The binder covers a surface made mostly of β-strands on a DUF1778 domain-containing protein from Pseudomonadota. A tryptophan and several aliphatic side chains lie there among charged residues, facing the binder's third and fourth helices. All structures and binding effects described here come from computation, and none has been measured.

Target sequence: MQEKNEARRDGIRITLRMTPQQRNLLRRAAEVAGVPVSTFVLRSACQAADLLVIEQQSGVSLPTVESLPVFTNPARLRWESIPADIRQRLLSNVWCGQCRHETTITNFSGTIKGGDLLLVGKCAECRSDVARVIEGS

Starting minibinder, 93 residues: SIVELLRRLELMLLRAEAERLAAASDDPEVRESVRLMRAGGGQIAIPPDASPEFRDVWHALRLAIAMADDEGEPPSEAERRVLRSHIEGFERQ

Co-folded model of the target and the binder:
């Protein structure tokens, strides 16, 4: 009872709805990491937030639509294993179905799909949705 | 399986476009891309001379393969919008 009142002063409580599959995934990931599920979720969210803040600090301050490069932990590890110069090339030769030419992907997220790294984001020129599949070899 | 069928269709598409490109160009960069397309698999660098129609179909197929190979995880709305964008781009031709 008293602990709830103290939490209202020091922070914000967030309630997450999740499917049984999402819950099981998070439980298994937390078990592998050796931490409670809540700790794993908070740590992962803060890591994503830190990446966004670093990206914001390096950019122009003009208003932009909020877009967080949200990587799942396996996708982040795969992406970070790619040399930086190759990462830049992979970001700049993404096919845009609307523009009908290669473009730079922006505001992108990363997930693992069937063992491959999938980037999903926006075309830098027309802002339509674009994606890139990066095979794991 | 569905993944195996989709990968076979990908190989057929790559080889057909490789034949078209080989007939149209002697550029060494295009010839290397054609060799990789004929071999299939891995991260393939598609040359600029590949048609927009091929690119829309091939990228849609690559997305479909990735989504089909990911058991238990439905596609996101953004992933569906990208697939639709490639299909609509192809249909405009």
């Amino acid at each position: 009872m008293q602990e709830k009142n103290e939490a209202r002063r020091d922070g914000i409580r967030i309630t997450l709805r999740m499917t049984p599959q999402q819950r099981n995934l998070l439980r298994r990931a937390a078990e592998v990491a050796g931490v409670p599920v809540s700790t794993f979720v908070l740590r992962s969210a803060c890591q994503a937030a830190d990446l966004l803040v670093i990206e914001q600090q390096s950019g122009v301050s003009l208003p932009t639509v909020e877009s967080l490069p949200v990587f799942t932990n396996p996708a982040r590890l795969r992406w970070e294993s790619i040399p930086a110069d190759i990462r830049q090339r992979l970001l700049s030769n993404v096919w845009c179905g609307q523009c009908r030419h290669e473009t730079t992907i922006t505001n992108f997220s990363g997930t693992i799909k069937g063992g491959d790294l999938l980037l999903v984001g926006k075309c830098a020129e027309c802002r339509s949705d674009v994606a890139r599949v990066i095979e794991g070899s | 399986s569905i993944v195996e069928l989709l990968r076979r269709l990908e190989l057929m598409l790559l080889r057909a476009e490789a034949e078209r490109l080989a007939a149209a160009s002697d550029d060494p960069e295009v010839r290397e891309s054609v060799r990789l397309m004929r071999a299939g698999g891995g991260q393939i660098a598609i040359p600029p001379d590949a048609s927009p129609e091929f690119r829309d179909v091939w990228h849609a197929l690559r997305l479909a393969i990735a989504m089909a190979d990911d058991e238990g995880e439905p596609p996101s709305e953004a992933e569906r919008r990208v697939l639709r964008s490639h299909i609509e781009g192809f249909e405009r031709q």

Each candidate is built from, and compared with, the reference, meaning the best design so far. Mutations are always in the binder, and target residues are marked as such.

We begin with p.Leu13Glu/p.His86Gln/p.Gly89Ala. In helix 4, His86 rests on target Trp95 and the Gly89 backbone hydrogen-bonds to target Arg100, while Leu13 has no lasting contact. Predicted affinity is essentially unchanged, so the reference stays. Gln86 only grazes the tryptophan and Ala89 meets target Gly97, so small losses and gains may cancel.

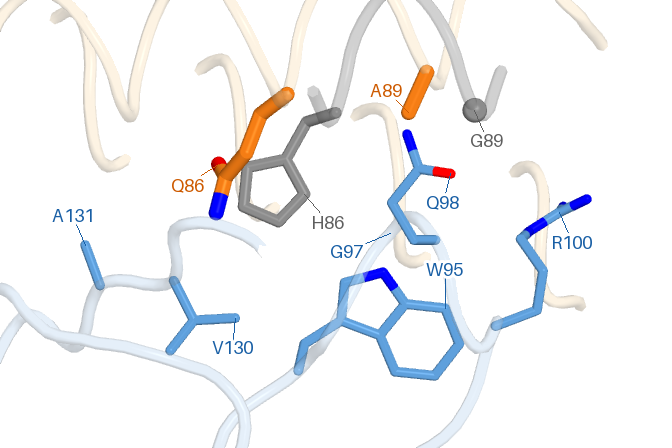
Mutations p.His86Gln/p.Gly89Ala, with old side chains gray, new ones orange, and target residues, including Trp95, Gly97 and Arg100, blue. Dashes in these pictures mark polar contacts in a single prediction; the text follows the consensus of the predictions, so the two can differ.

In p.Asp56Gln/p.Val82Lys/p.His86Lys, His86 changes along with Asp56, which bonds to target Trp95 and Arg100 from helix 3, and Val82, which lies against target Asp129, Val130 and Ala131. The calculation strongly disfavors this candidate and finds no reliable binding arrangement. Losing the aspartate's bonds or crowding lysines against the target could be responsible.

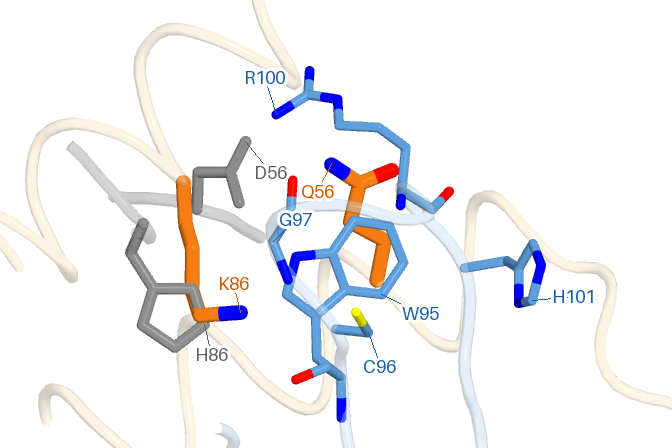
Mutations p.Asp56Gln/p.His86Lys, overlaid on the reference pose near target Trp95 and Arg100.

Candidate p.Ala16Arg/p.Glu19Ser/p.Pro75Ala alters two helix 1 residues without stable target contacts and a loop proline that brushes target Lys113. It is predicted to bind worse, and its placement is uncertain. The contacts do not explain this.

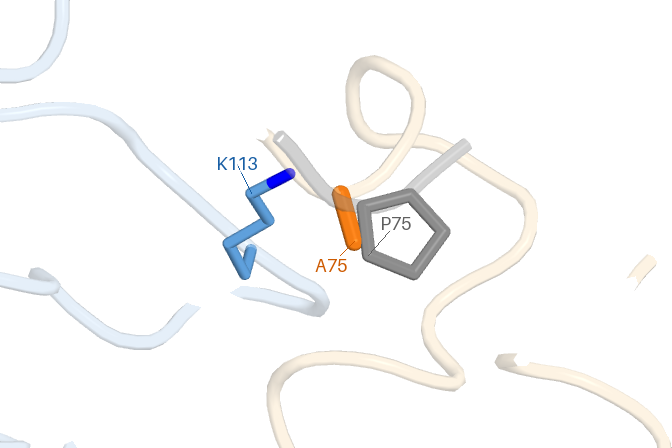
Mutation p.Pro75Ala beside target Lys113.

With p.Glu73Tyr/p.Ala78Asn/p.Gly89Tyr, Gly89 changes again, together with Glu73, which skims target Lys113, and Ala78, which skims target Val120 and Asp129. Predicted affinity decreases sharply, and no dependable pose emerges. Position 89 accepted alanine but may lack room for tyrosine.

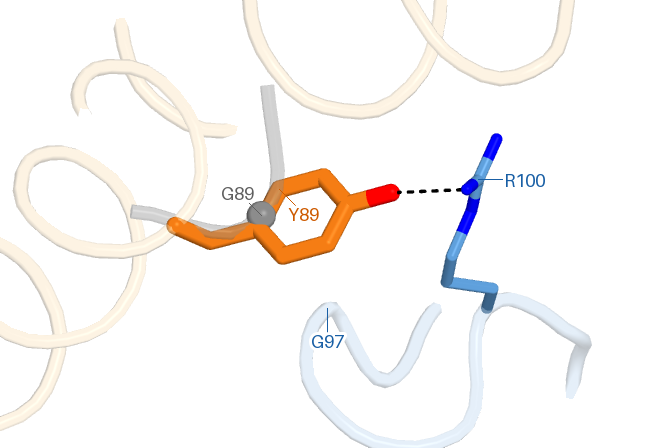
Mutation p.Gly89Tyr near target Gly97 and Arg100.

Consider p.Leu63Val/p.Asp69Glu/p.Val82Arg. Leu63 lightly touches target Leu118, Ala131 and Val133, loop residue Asp69 meets target Gly114, and Val82 sits on the strand around target Val130. The candidate is predicted to bind much worse and cannot be placed reliably. As with lysine, a long cation at 82 may fit poorly.

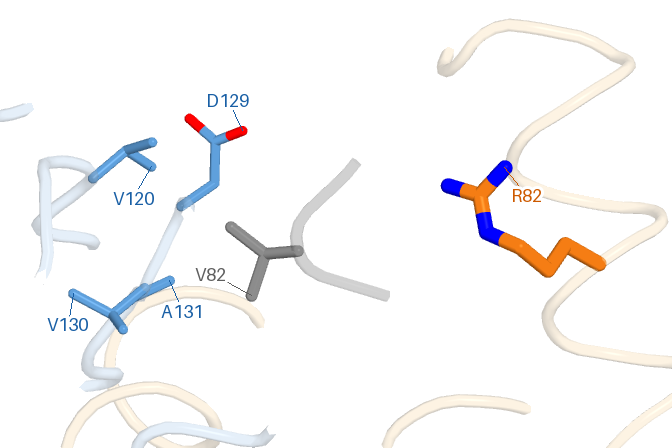
Mutation p.Val82Arg, overlaid on the reference pose near target Asp129, Val130 and Ala131.

In p.Ser33Leu/p.Gln43Arg/p.Ala66Leu, Ser33 has no stable contact, loop residue Gln43 grazes target Glu135, and Ala66 in helix 3 just reaches target Lys113, Gly114 and Val133. The modelled interface improves greatly, and this becomes the reference. Leu66 nestles against target Lys113, Asp116, Leu118 and Val133, Arg43 forms salt bridges with target Asp116 and Glu135, and Leu33 stays out of contact. Both nonpolar burial and charge pairing could contribute.

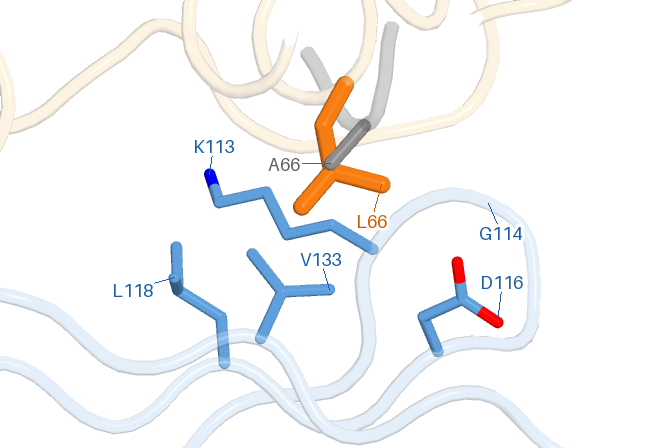
Mutation p.Ala66Leu among target Lys113, Asp116, Leu118 and Val133.

Next comes p.Arg55Glu/p.Glu79Asp/p.Gln93His. Arg55 lies on target Trp95, Glu79 in helix 4 pairs with target Lys113 and touches target Leu118, and Gln93 brushes target Arg100. Predicted affinity decreases. Glu55 still meets the tryptophan and His93 hydrogen-bonds to the arginine. Asp79 keeps the salt bridge but loses the leucine contact, suggesting that length matters alongside charge.

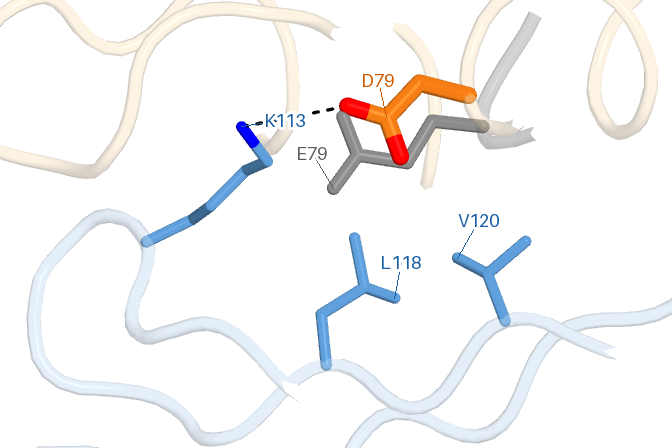
Mutation p.Glu79Asp near target Lys113 and Leu118, with the old binder overlaid on the new pose.

Candidate p.Arg43Tyr/p.Asp56Tyr/p.Arg81Tyr replaces salt-bridging residues: Arg43 pairs with target Asp116 and Glu135, Asp56 with target Arg100, and Arg81 with target Asp129. It is heavily disfavored by the calculation, with no trustworthy pose. Tyrosine's bulk and lack of charge are plausible causes.

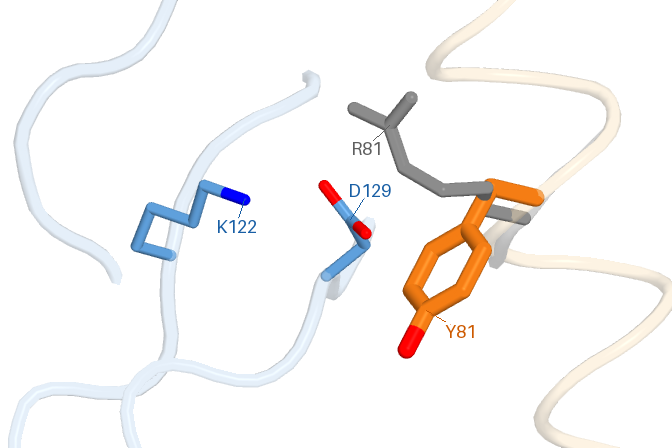
Mutation p.Arg81Tyr, overlaid on the reference pose near target Lys122 and Asp129.

For p.Arg55Ile/p.Leu66Ala/p.Val82Ile, recall that Arg55 contacts target Trp95, Leu66 the patch around target Leu118, and Val82 the strand around target Val130. The modelled interface deteriorates markedly. Both isoleucines keep their predecessors' partners, whereas Ala66 hardly reaches the target, so lost packing at 66 seems the likeliest cause.

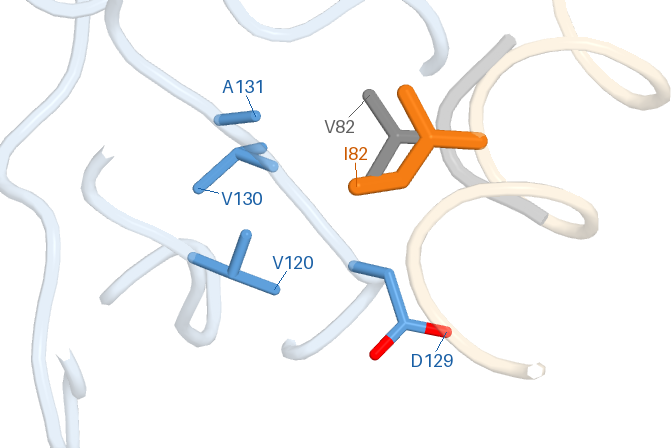
Mutation p.Val82Ile near target Asp129, Val130 and Ala131, with the old binder overlaid on the new pose.

Now take p.Arg43Asn/p.Pro52Trp/p.Leu66Val. Besides the salt-bridging Arg43 and the packed Leu66, it changes Pro52 in helix 3, which touches target Trp95 and makes a backbone hydrogen bond to target Arg100. Predicted affinity increases, and all three mutations enter the reference. Trp52 lies against both of those target residues, Val66 retains target Lys113 and Val133, and the salt bridges from positions 43 and 56 disappear. The broad indole ring, well suited to aromatic and arginine partners, may outweigh these losses.

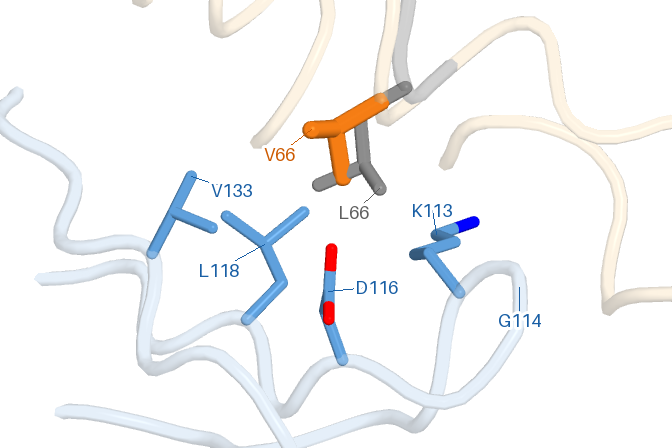
Mutation p.Leu66Val near target Lys113, Leu118 and Val133.

Candidate p.Met12Arg/p.Arg20Ala/p.Trp52Pro takes that ring off target Trp95 and Arg100 and alters two noncontacting helix 1 residues. It is predicted to bind worse. Pro52 recovers its backbone bond and Asp56 its salt bridge, but these apparently do not replace the aromatic surface.

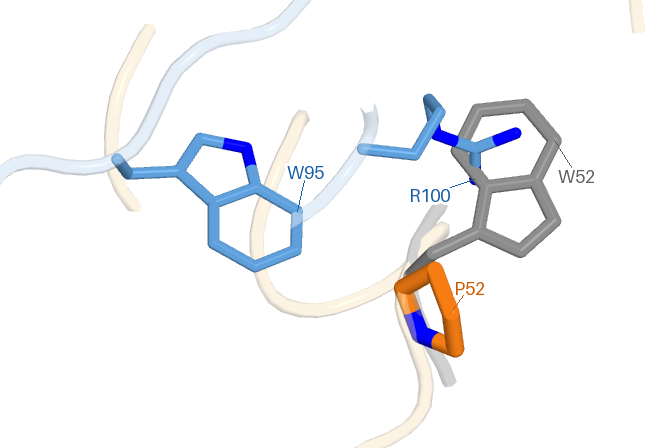
Mutation p.Trp52Pro beside target Trp95 and Arg100.

In p.Pro75Ser/p.Glu79Tyr/p.Arg81Lys, Pro75 skims target Lys113, Glu79 bonds to target Thr111 and Lys113, and Arg81 pairs with target Asp129. Predicted affinity decreases steeply. Tyr79 preserves the hydrogen bond and nonpolar contacts, but neither it nor Lys81 forms a salt bridge, and Ser75 loses touch. The missing ion pairs probably matter.

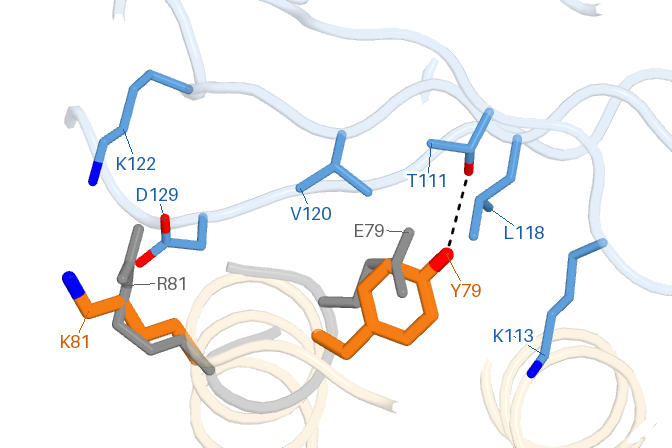
Mutations p.Glu79Tyr/p.Arg81Lys near target Thr111, Lys113 and Asp129.

With p.Arg62Asn/p.Leu63Val/p.Arg81His, we change arginines paired with target Glu135 and Asp129, and a leucine now seated on target Leu118 and Ala131. The calculation strongly disfavors the result. Both salt bridges vanish and Val63 keeps only the alanine contact, so shorter side chains seem to cost both pairing and packing.

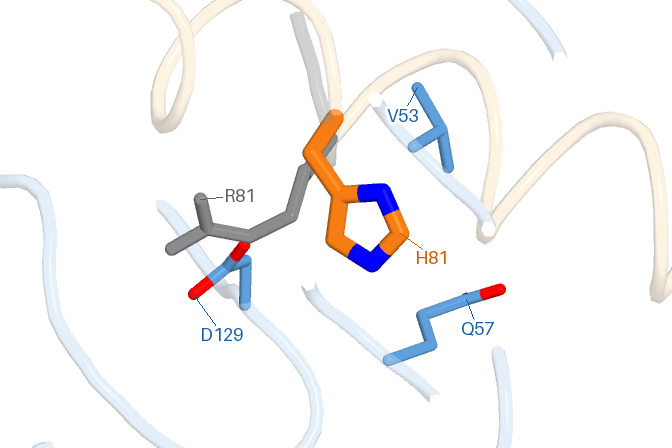
Mutation p.Arg81His near target Val53, Gln57 and Asp129, with the old binder overlaid on the new pose.

Turn to p.Val66Asp/p.Asp69Ser/p.Ala78Ile. Val66 contacts target Lys113 and Val133, Asp69 hydrogen-bonds to the backbone of target Gly114, and Ala78 grazes target Val120. The modelled interface deteriorates severely, and the binder shifts. Ile78 gains packing, but Ser69 loses the hydrogen bond and Asp66 sits near target Asp116, where repulsion is likely.

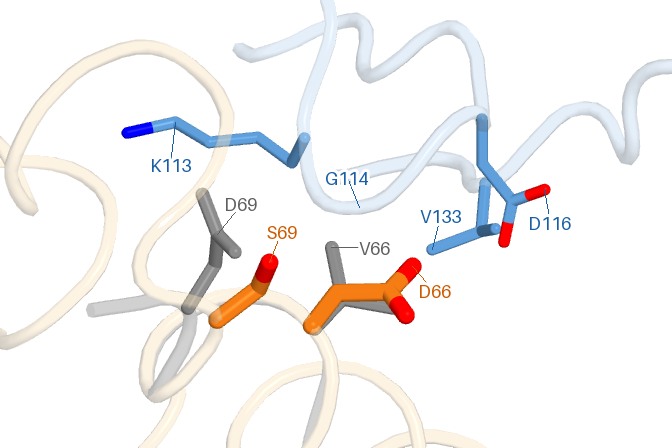
Mutations p.Val66Asp/p.Asp69Ser near target Gly114 and Asp116, with the old binder overlaid on the new pose.

Candidate p.Arg31Gln/p.Asn43Gln/p.Trp52Pro changes noncontacting Arg31, Asn43 at the edge of target Glu135, and Trp52 on target Trp95 and Arg100. It is predicted to bind much worse. The new residues keep the same partners. Proline's smaller surface is again suspect, though the contacts do not explain why this loss is larger.

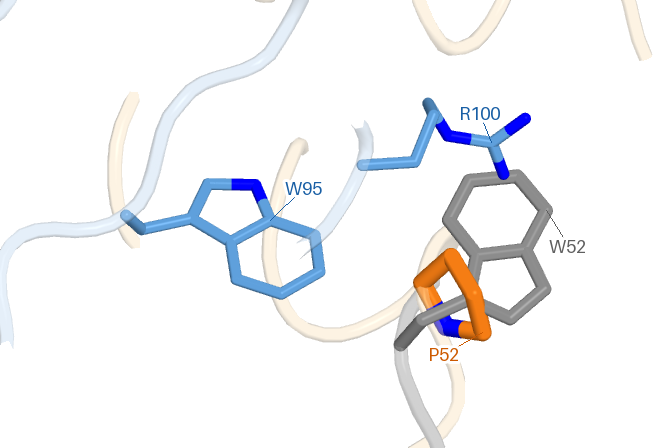
Mutation p.Trp52Pro near target Trp95 and Arg100, with the old binder overlaid on the new pose.

In p.Asn43Arg/p.Arg55Ile/p.Asp69Glu, Asn43 brushes target Glu135, Arg55 rests on target Trp95, and Asp69 holds target Lys113 and Gly114. The calculation disfavors this combination, and the pose moves. Arg43 pairs with the glutamate and Ile55 stays on the tryptophan, but Glu69 disengages, perhaps being too long for the backbone hydrogen bond.

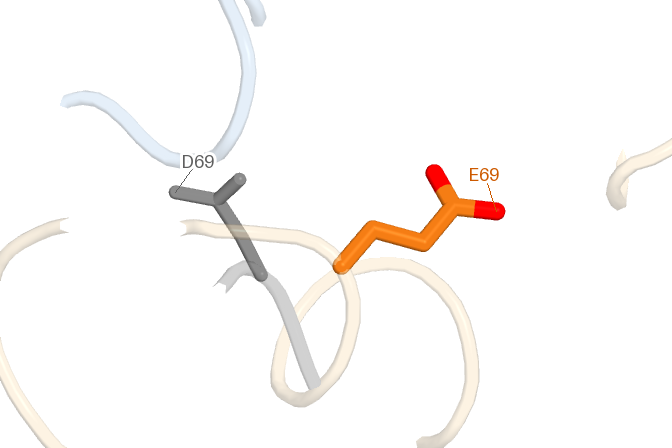
Mutation p.Asp69Glu, with the old binder overlaid on the new pose and no target residue near enough to draw.

For p.Asp56Tyr/p.Leu63Asp/p.Ala78Leu, Asp56 starts hydrogen-bonded to target Trp95, Leu63 on target Leu118 and Ala131, and Ala78 just reaching target Val120. Predicted affinity decreases greatly. Tyr56 and Leu78 both lie against the target, but the hydrogen bond is gone and Asp63 makes little contact. A carboxylate facing nonpolar surface is probably costly.

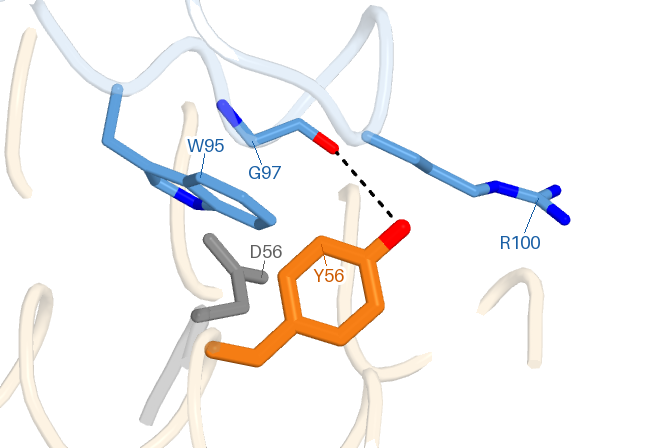
Mutation p.Asp56Tyr near target Trp95, Gly97 and Arg100.

Candidate p.Asn43Asp/p.Met67Tyr/p.Arg81Met alters light contacts from Asn43 to target Glu135 and Met67 to target Leu118, plus Arg81's pairing with target Asp129. The modelled interface deteriorates substantially. Tyr67 settles on the leucine, but Asp43 loses contact, Met81 cannot form a salt bridge, and Asp69 releases target Gly114. Added packing apparently cannot offset the polar losses.

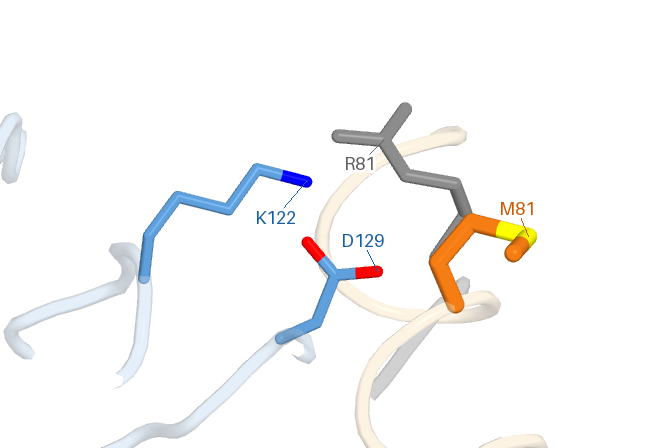
Mutation p.Arg81Met near target Lys122 and Asp129.

In p.Arg62Asn/p.Glu79Leu/p.Arg92Lys, Arg62 pairs with target Glu135, Glu79 with target Lys113, and Arg92 hydrogen-bonds to target Gln98. This candidate is predicted to bind far worse and has no reliable placement, plausibly because both ion pairs are removed.

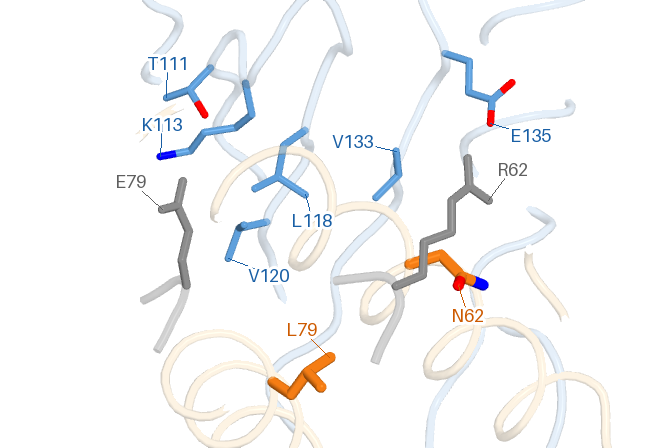
Mutations p.Arg62Asn/p.Glu79Leu, overlaid on the reference pose near target Lys113 and Glu135.

The best design overall carries p.Ser33Leu/p.Gln43Asn/p.Pro52Trp/p.Ala66Val. Its interface is modelled with confidence, and it is predicted to bind far better than the start.

Final sequence: SIVELLRRLELMLLRAEAERLAAASDDPEVRELVRLMRAGGGNIAIPPDASWEFRDVWHALRLAIVMADDEGEPPSEAERRVLRSHIEGFERQ

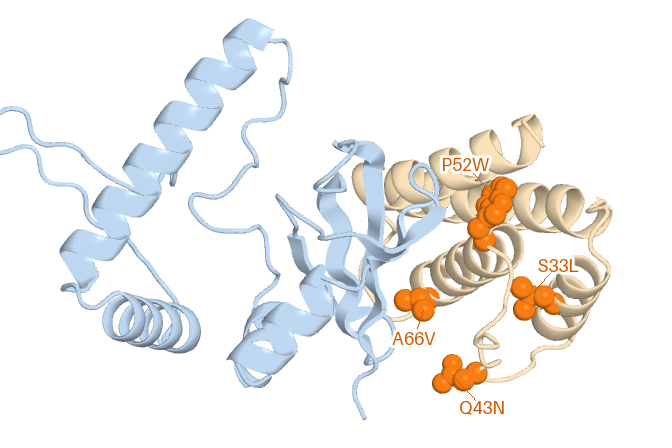
The final complex, with the target pale blue, the binder pale orange, and side chains differing from the start as orange spheres.

Because mutations always came in groups, preferences at single positions remain inferences. The predictions favor tryptophan at binder position 52 against target Trp95 and Arg100, with binder Arg55, Asp56 and His59 also gathered around the target tryptophan. Over the strands they favor aliphatic side chains: leucine at 63, valine or leucine at 66, and valine at 82.

Around this packing, they favor keeping binder Arg62, Glu79 and Arg81 paired with target Glu135, Lys113 and Asp129, respectively, and binder Asp69 bonded to the backbone of target Gly114. They argue against aspartate at 63 or 66, long cations at 82, and a return to proline at 52 or alanine at 66. Even swaps that preserve charge at 69, 79 or 81 appear only in disfavored candidates, so this surface seems to ask for matching reach as well as matching charge.